User: The target is the B3 domain-containing protein At1g16640 from Arabidopsis thaliana.

Target sequence: MADTGEVQFMKPFISEKSSKSLEIPLGFNEYFPAPFPITVDLLDYSGRSWTVRMKKRGEKVFLTVGWENFVKDNNLEDGKYLQFIYDRDRTFYVIIYGHNMCSEYRDFPQVAVEVDDYENGEEEEDGDDQDKHQ

Starting minibinder: QPYISEEEFLLIMKSIVRELKKLGDYSSEAIDKVTEKYAKENGLSPEITENLKKQVYKVIERIKRRQ

The two are predicted to dock like this:
């Protein structure tokens, strides 16, 4: 427990799905404290922050009110990739990768996630996983 | 190392904030001391260390407002 890696997930930004809300990967729910936080802060490396409402619907959790401001303020568009590092409280530290498609399947060698086989958020890593240019 | 990735920067900042929470001490003296400790342990340049310290102050102010 003490030396466990970061609690985090990574998702591509898909404007058709995520412009107004962002679904948090299903296996991430076990890391949220009790009581469930109604809001979280998204924090970037420059100290900017966005307060965003978190809403739970069954097993799914969404970033809702306030998320669109994050999208707008960061000019998110298709081809961006987002990494969320969670402090297990009310802060996600967020990194935006804009270096095109390469970021969508790049390994994150630094962190072991404590979720059952949930290393990559089980998303769209399959498919055309090839060494594009580097 | 003159460059640090955004990810490394954020992870260091997170560690600093976590330690300050553990100490229960958000004074400027504690912020400076803990930030300098992590900066040294990670070989950060003076410029990066100063930036890190500024960001930690911002984060701590938000935490104080929530608590």
């Amino acid at each position: 427990m003490a030396d466990t890696g970061e609690v985090q997930f990574m998702k591509p930004f898909i404007s058709e799905k995520s412009s107004k809300s962002l679904e948090i990967p299903l296996g991430f729910n076990e890391y949220f404290p009790a009581p469930f936080p109604i809001t979280v802060d998204l924090l970037d490396y420059s100290g900017r922050s966005w307060t965003v409402r978190m809403k739970k619907r069954g097993e799914k959790v969404f970033l809702t009110v306030g998320w669109e401001n994050f999208v707008k303020d960061n000019n998110l568009e298709d081809g961006k990739y987002l990494q969320f590092i969670y402090d297990r409280d009310r802060t996600f530290y967020v990194i935006i990768y804009g270096h095109n498609m390469c970021s969508e399947y790049r390994d994150f060698p630094q962190v072991a996630v404590e979720v059952d086989d949930y290393e990559n958020g089980e998303e769209e890593e399959d498919g055309d996983d090839q060494d594009k240019h580097q | 190392q003159p460059y640090i990735s955004e990810e490394e920067f954020l992870l260091i900042m997170k560690s600093i904030v976590r330690e300050l929470k553990k100490l229960g001490d958000y004074s400027s003296e504690a912020i400076d001391k803990v930030t300098e400790k992590y900066a040294k342990e990670n070989g950060l340049s003076p410029e990066i260390t100063e930036n890190l310290k500024k960001q930690v102050y911002k984060v701590i102010e938000r935490i104080k407002r929530r608590q």

Every structure and outcome here is a computed prediction, with nothing measured in a lab.

The first round is Q55Y. Binder Q55, in helix 3, rests against target S46 and hydrogen-bonds to the G47 backbone. Does the replacement disrupt association?

Reply: Yes, association is predicted to be severely disrupted, and the starting design remains the parent. The variant has no reliable placement on the target. A rigid aromatic ring may fit poorly against this loop, where flexible glutamine can reach the backbone.

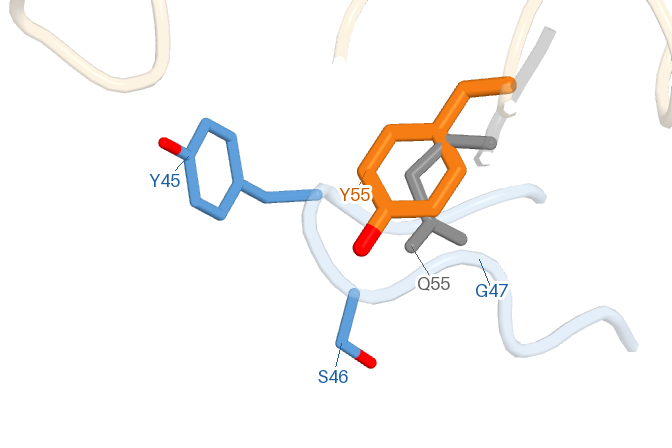
Q55Y with target Y45, S46 and G47, showing the old side chain in gray, the new in orange and target residues in blue. The close-ups each come from a single predicted structure, whose polar contacts are dashed; the discussion ignores those that don't recur across predictions.

User: Binder S15, in helix 1, has no steady contact, while R62, in helix 3, hydrogen-bonds to target S49. Say whether S15A/R62V raises binding.

Reply: It doesn't; predicted binding falls sharply, so the parent stays. No dependable complex emerges. Valine cannot supply arginine's hydrogen bond, a plausible cause, though S15A may contribute.

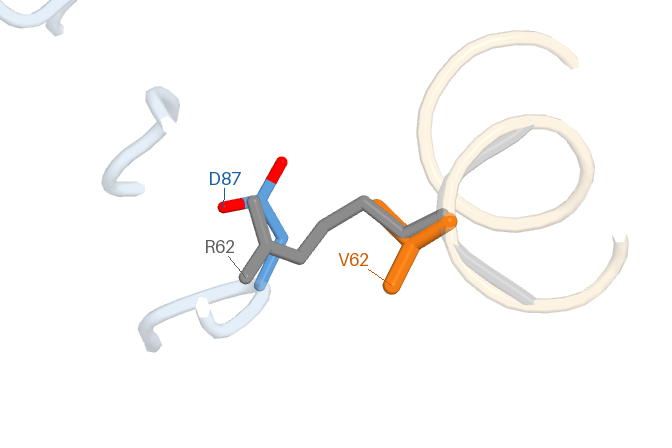
R62V with target D87, the old binder overlaid on the new pose.

User: Binder L11, in helix 1, touches target E6 and I85, and binder R62 lies against target S49. Predict the effect of L11K/R62S on complex formation.

Reply: It is predicted to be strongly disfavoured, and both replacements are dropped. The binder's position becomes uncertain. Lysine may be unwelcome beside hydrophobic target I85, and serine may be too short to reach S49.

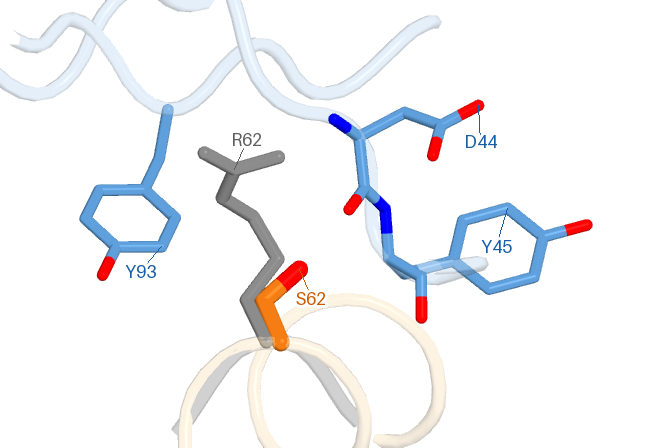
R62S with target D44, Y45 and Y93, the binders overlaid.

User: Binder E7, in helix 1, hydrogen-bonds to target Q83 and touches I95; binder Q55 meets target S46 and G47. What affinity change is expected for E7L/Q55L?

Reply: None to speak of is predicted, so the parent stands. In a shifted pose, L7 keeps target I95 and L55 touches target S46 and V115. Both lose their hydrogen bonds, as does binder K58, while binder Y3 gains target D107, F108 and P109. Added packing may offset the lost bonds.

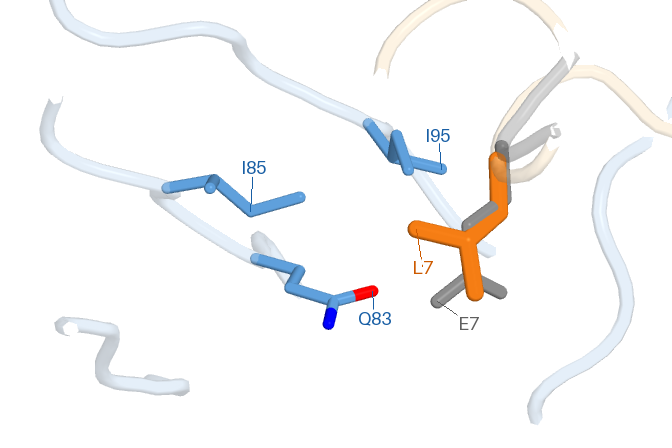
E7L with target Q83, I85 and I95, the binders overlaid.

User: Binder V17, in helix 1, grazes target Y93. Binder R66, in helix 3, forms a salt bridge with target D41 and bonds to the R90 backbone, close to that residue's like charge. Does V17W/R66K improve affinity?

Reply: No, predicted affinity drops steeply, and the parent is kept. There is no trustworthy pose to inspect. Tryptophan might crowd the interface, or lysine, despite keeping the charge, might miss arginine's hydrogen-bonding geometry.

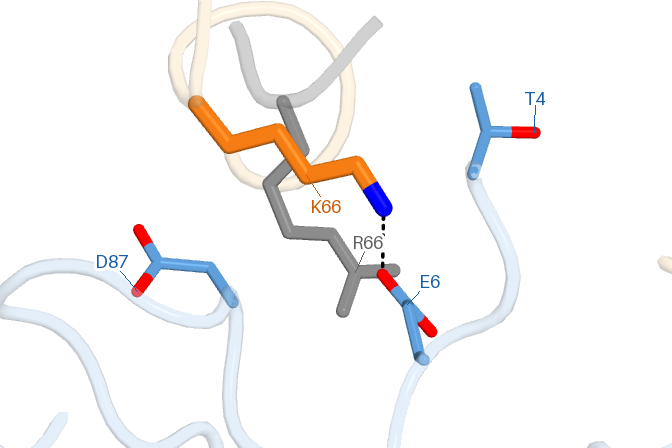
R66K with target T4, E6 and D87, the binders overlaid.

User: In helix 1, binder L11 contacts target E6 and I85, and binder K21 forms salt bridges with target D87 and D89. Does L11N/K21H disrupt association?

Reply: Yes, the predicted disruption is large, and neither is retained. The binder finds no convincing position. Asparagine probably weakens hydrophobic packing, and mostly neutral histidine is a poor partner for aspartates, but their effects cannot be separated.

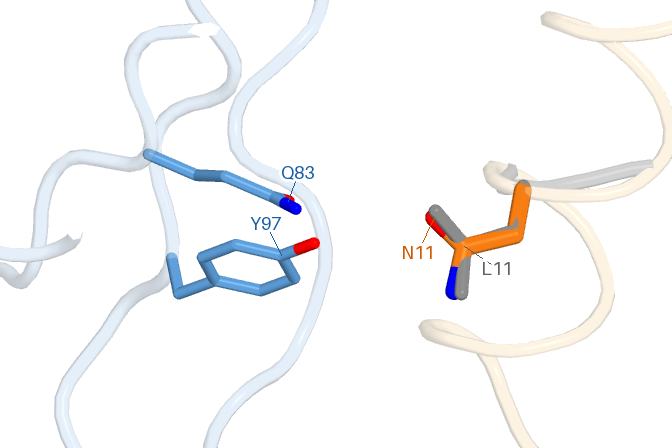
L11N with target Q83 and Y97, the binders overlaid.

User: Binder E6, in helix 1, sits against target Y45 and I95. Say whether E6Q raises binding.

Reply: It does in the prediction, and this variant becomes the parent. The pose shifts, with Q6 keeping both contacts and adding target E104. Glutamine preserves the shape without the charge, which likely suits a hydrophobic patch with an acidic neighbour.

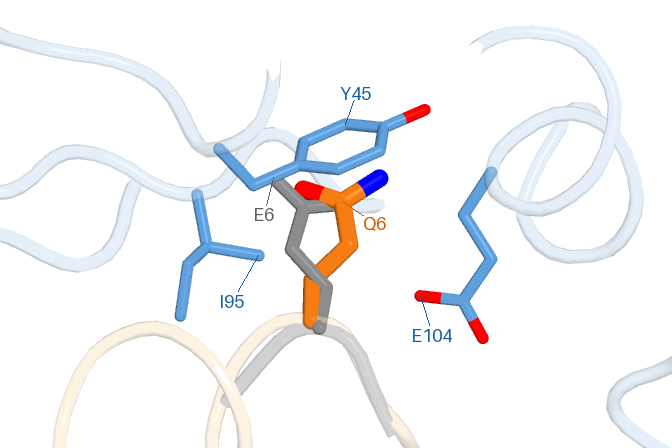
E6Q with target Y45, I95 and E104, the binders overlaid.

User: Binder P2, in a loop, has no steady contact; V59, in helix 3, touches target L43. Predict how P2N/V59Y affects complex formation.

Reply: It is predicted to be disfavoured, leaving the parent unchanged. Y59 keeps target L43 and hydrogen-bonds to T91, while binder N2 brushes target V113, V115 and D116. The binder shifts, bringing its I4 and F9 onto target V113, but its R66 loses the salt bridge to D41 and its Q55 stops packing against S46. Those losses may outweigh the gains.

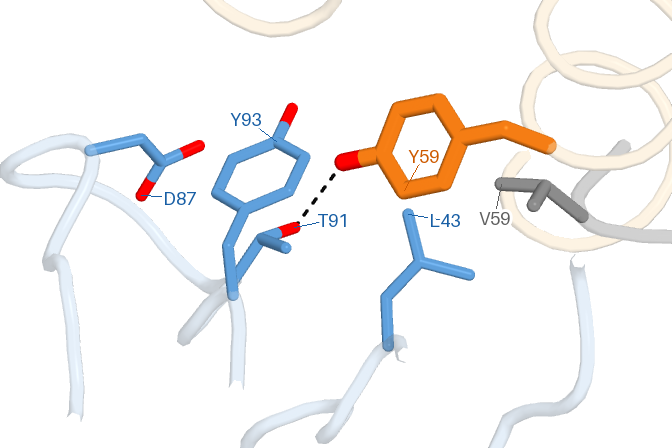
V59Y with target L43, D87, T91 and Y93.

User: Binder M13, in helix 1, lightly contacts target L43 and Y93, and binder V59 also meets L43. What is the expected affinity change for M13L/V59Y?

Reply: A large predicted decrease, so the pair is discarded. No pose is reliable enough for contacts to explain it. Altering both neighbours of target L43 may upset the fit in this parent.

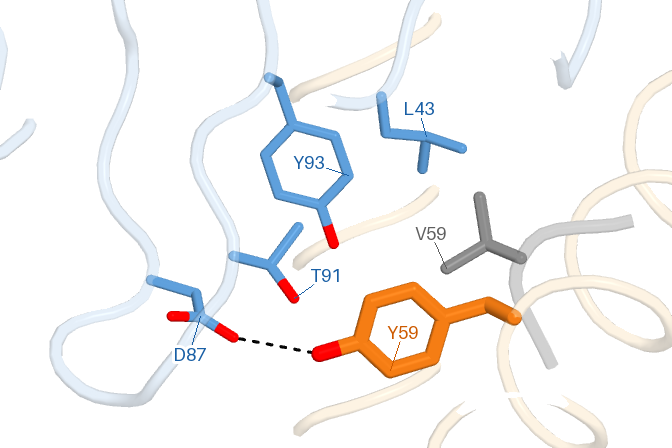
V59Y shown with target L43, D87, T91 and Y93.

User: In helix 3, binder N51 touches target P109, and binder V59 touches target L43. Tell me whether N51Q/V59Y improves affinity.

Reply: Yes, predicted affinity improves, and both join the parent. Q51 has no steady contact, while Y59 rests against target T91 and hydrogen-bonds to it. As the pose shifts, binder M13 settles onto target L43, and binder Q55 trades packing against target S46 for a bond to its backbone. Tyrosine's reach and hydroxyl may help, but it also appears in two losing variants, so its value seems to depend on the accompanying replacement.

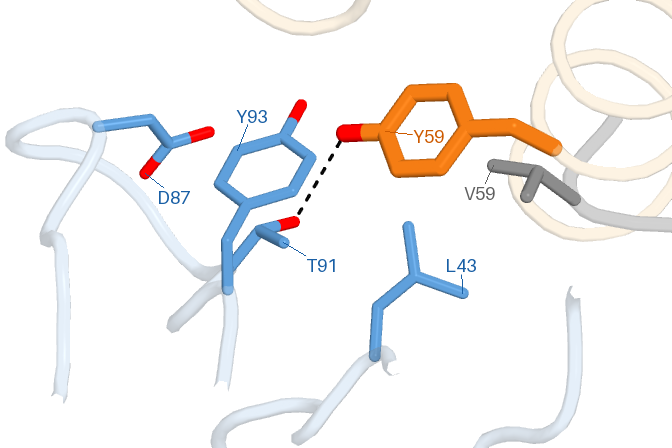
V59Y alongside target L43, D87, T91 and Y93.

User: Binder E7 still bonds to target Q83 and touches I95. Does E7Y disrupt association?

Reply: No, predicted association is about the same, and the parent keeps E7. Y7 hydrogen-bonds to target Q8 and lies across Q83, I85 and I95. Binder Y3, I4 and S5 also gain target P109, F108 and E104, respectively. The extra contacts bring no clear benefit, perhaps only compensating for the lost Q83 bond.

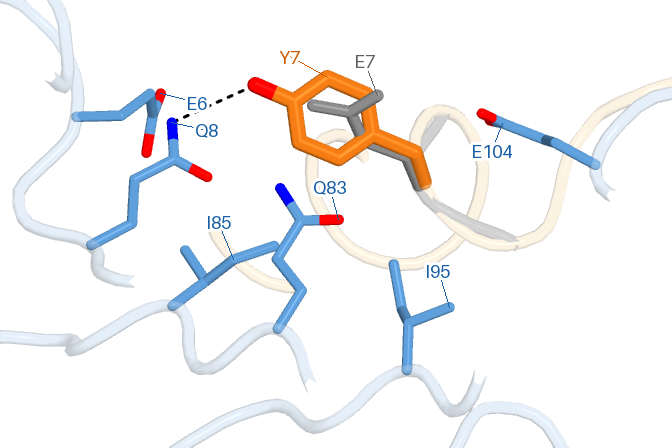
E7Y with target Q8, Q83, I85 and I95, the binders overlaid.

User: Binder F9, in helix 1, leans on target Y45, and binder Q55 bonds to the backbone of target S46 and G47. Say whether F9N/Q55N raises binding.

Reply: It doesn't; predicted binding is flat, and the parent stays. N9 still touches target Y45, while N55 bonds to that residue's backbone and touches S46. The shifted binder gains hydrogen bonds to target N120 and D126, but its Y59 loses packing against T91. These changes may balance, suggesting that position 9 need not be aromatic.

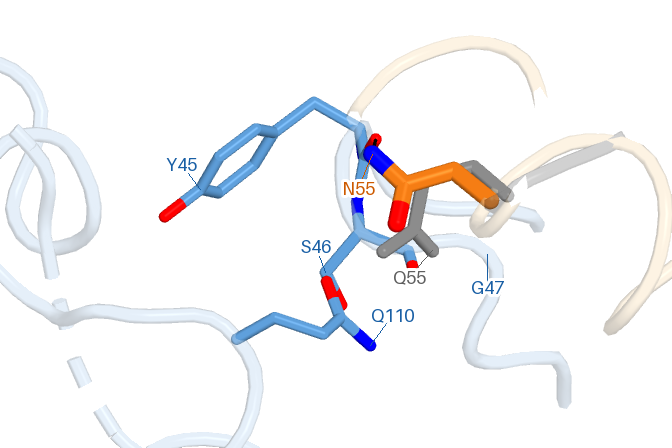
Q55N with target Y45, S46, G47 and Q110, the binders overlaid.

User: Binder M13 now sits against target L43 and Y93; binder E61, in helix 3, has no steady contact. Predict the effect of M13L/E61A on complex formation.

Reply: It is predicted to be slightly favoured, and both are carried forward. The pose shifts, L13 keeps only target Y93, and A61 makes no steady contact, so the contacts don't explain the gain. Alanine might stabilize the helix or ease repulsion from this acidic target. L13 with Y59, unfavourable earlier, is tolerated in this background.

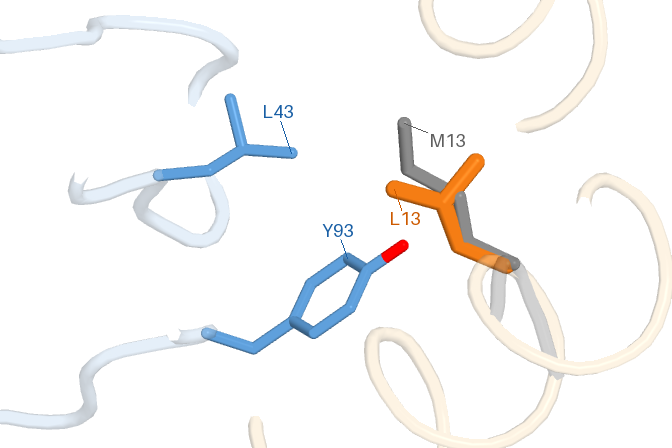
M13L with target L43 and Y93, the binders overlaid.

User: Binder E7 contacts target Q83 and I95, and binder Q55 now bonds to the backbone of target Y45 and G47. What affinity change is expected for E7Q/Q55I?

Reply: A predicted increase, making this the parent. Q7 keeps the bond to target Q83 and the I95 contact, while I55 nestles against target S46 and G47. In the shifted pose, binder L13 reaches target L43 and binder Y59 bonds to target D41, though binder K58 loses its bond to the G47 backbone. Removing a negative charge, fitting the loop more snugly, or both could be responsible.

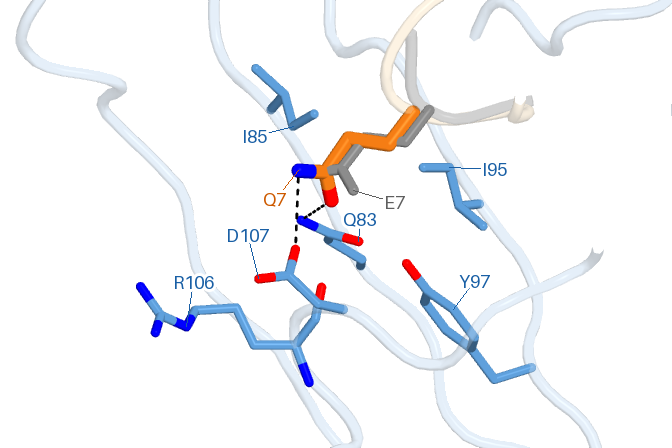
E7Q with target Q83, I85, I95 and Y97, the binders overlaid.

User: Binder I55 lies against target S46 and G47, and its helix 3 neighbour K58 just grazes G47. Does I55H/K58R improve affinity?

Reply: No, predicted affinity drops sharply, and the parent holds. H55 bonds to the backbone of target Y45 and G47, while R58 bonds to the target S46 backbone and forms salt bridges with E124 and D126. But the pose shifts, and binder F9, L10 and L11 lose their packing against target Y45, D44 and E6, respectively. The new polar contacts seem to come at the expense of helix 1's fit.

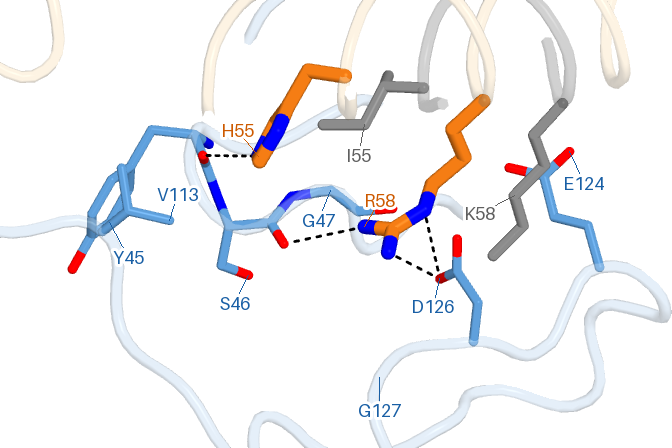
I55H/K58R with target Y45, S46, G47, E124 and D126.

User: Which design is best overall, and what does this target want from a binder?

Reply: The best carries E6Q/E7Q/M13L/N51Q/Q55I/V59Y/E61A. It is predicted to bind far better than the start, with a confidently modelled interface.

Its sequence: QPYISQQEFLLILKSIVRELKKLGDYSSEAIDKVTEKYAKENGLSPEITEQLKKIVYKYIARIKRRQ

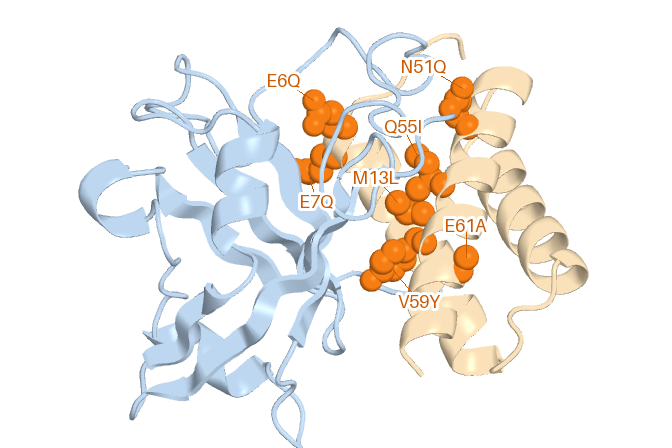
The final complex, with the target pale blue, the binder pale orange and side chains that differ from the start as orange spheres.

The predictions favour a hydrophobic face on helix 1, with binder F9, L10, L11 and L13 covering target L43, Y45, I85, Y93 and I95. Beside it, neutral glutamine is preferred to glutamate at binder position 6, the only gain isolated to one replacement. Position 7 is more permissive, with glutamine preserving the bond to target Q83. Positive side chains meet the acidic loops: binder K14 pairs with target E6, and binder K21 with target D87 and D89.

On helix 3, the favoured design places isoleucine at 55 against target S46 and G47 and, in a suitable background, tyrosine at 59 to bond with target D41 and T91. Binder R62 and R66 both form salt bridges with target D41 and hydrogen-bond to T51.

The predictions argue against aromatic rings at binder position 55. They also discourage polar residues at 11 and replacing K21, R62 or R66, although that evidence comes from paired replacements. Extra contacts with the target's C-terminal stretch bring no dependable benefit, especially when the main interface loosens in exchange.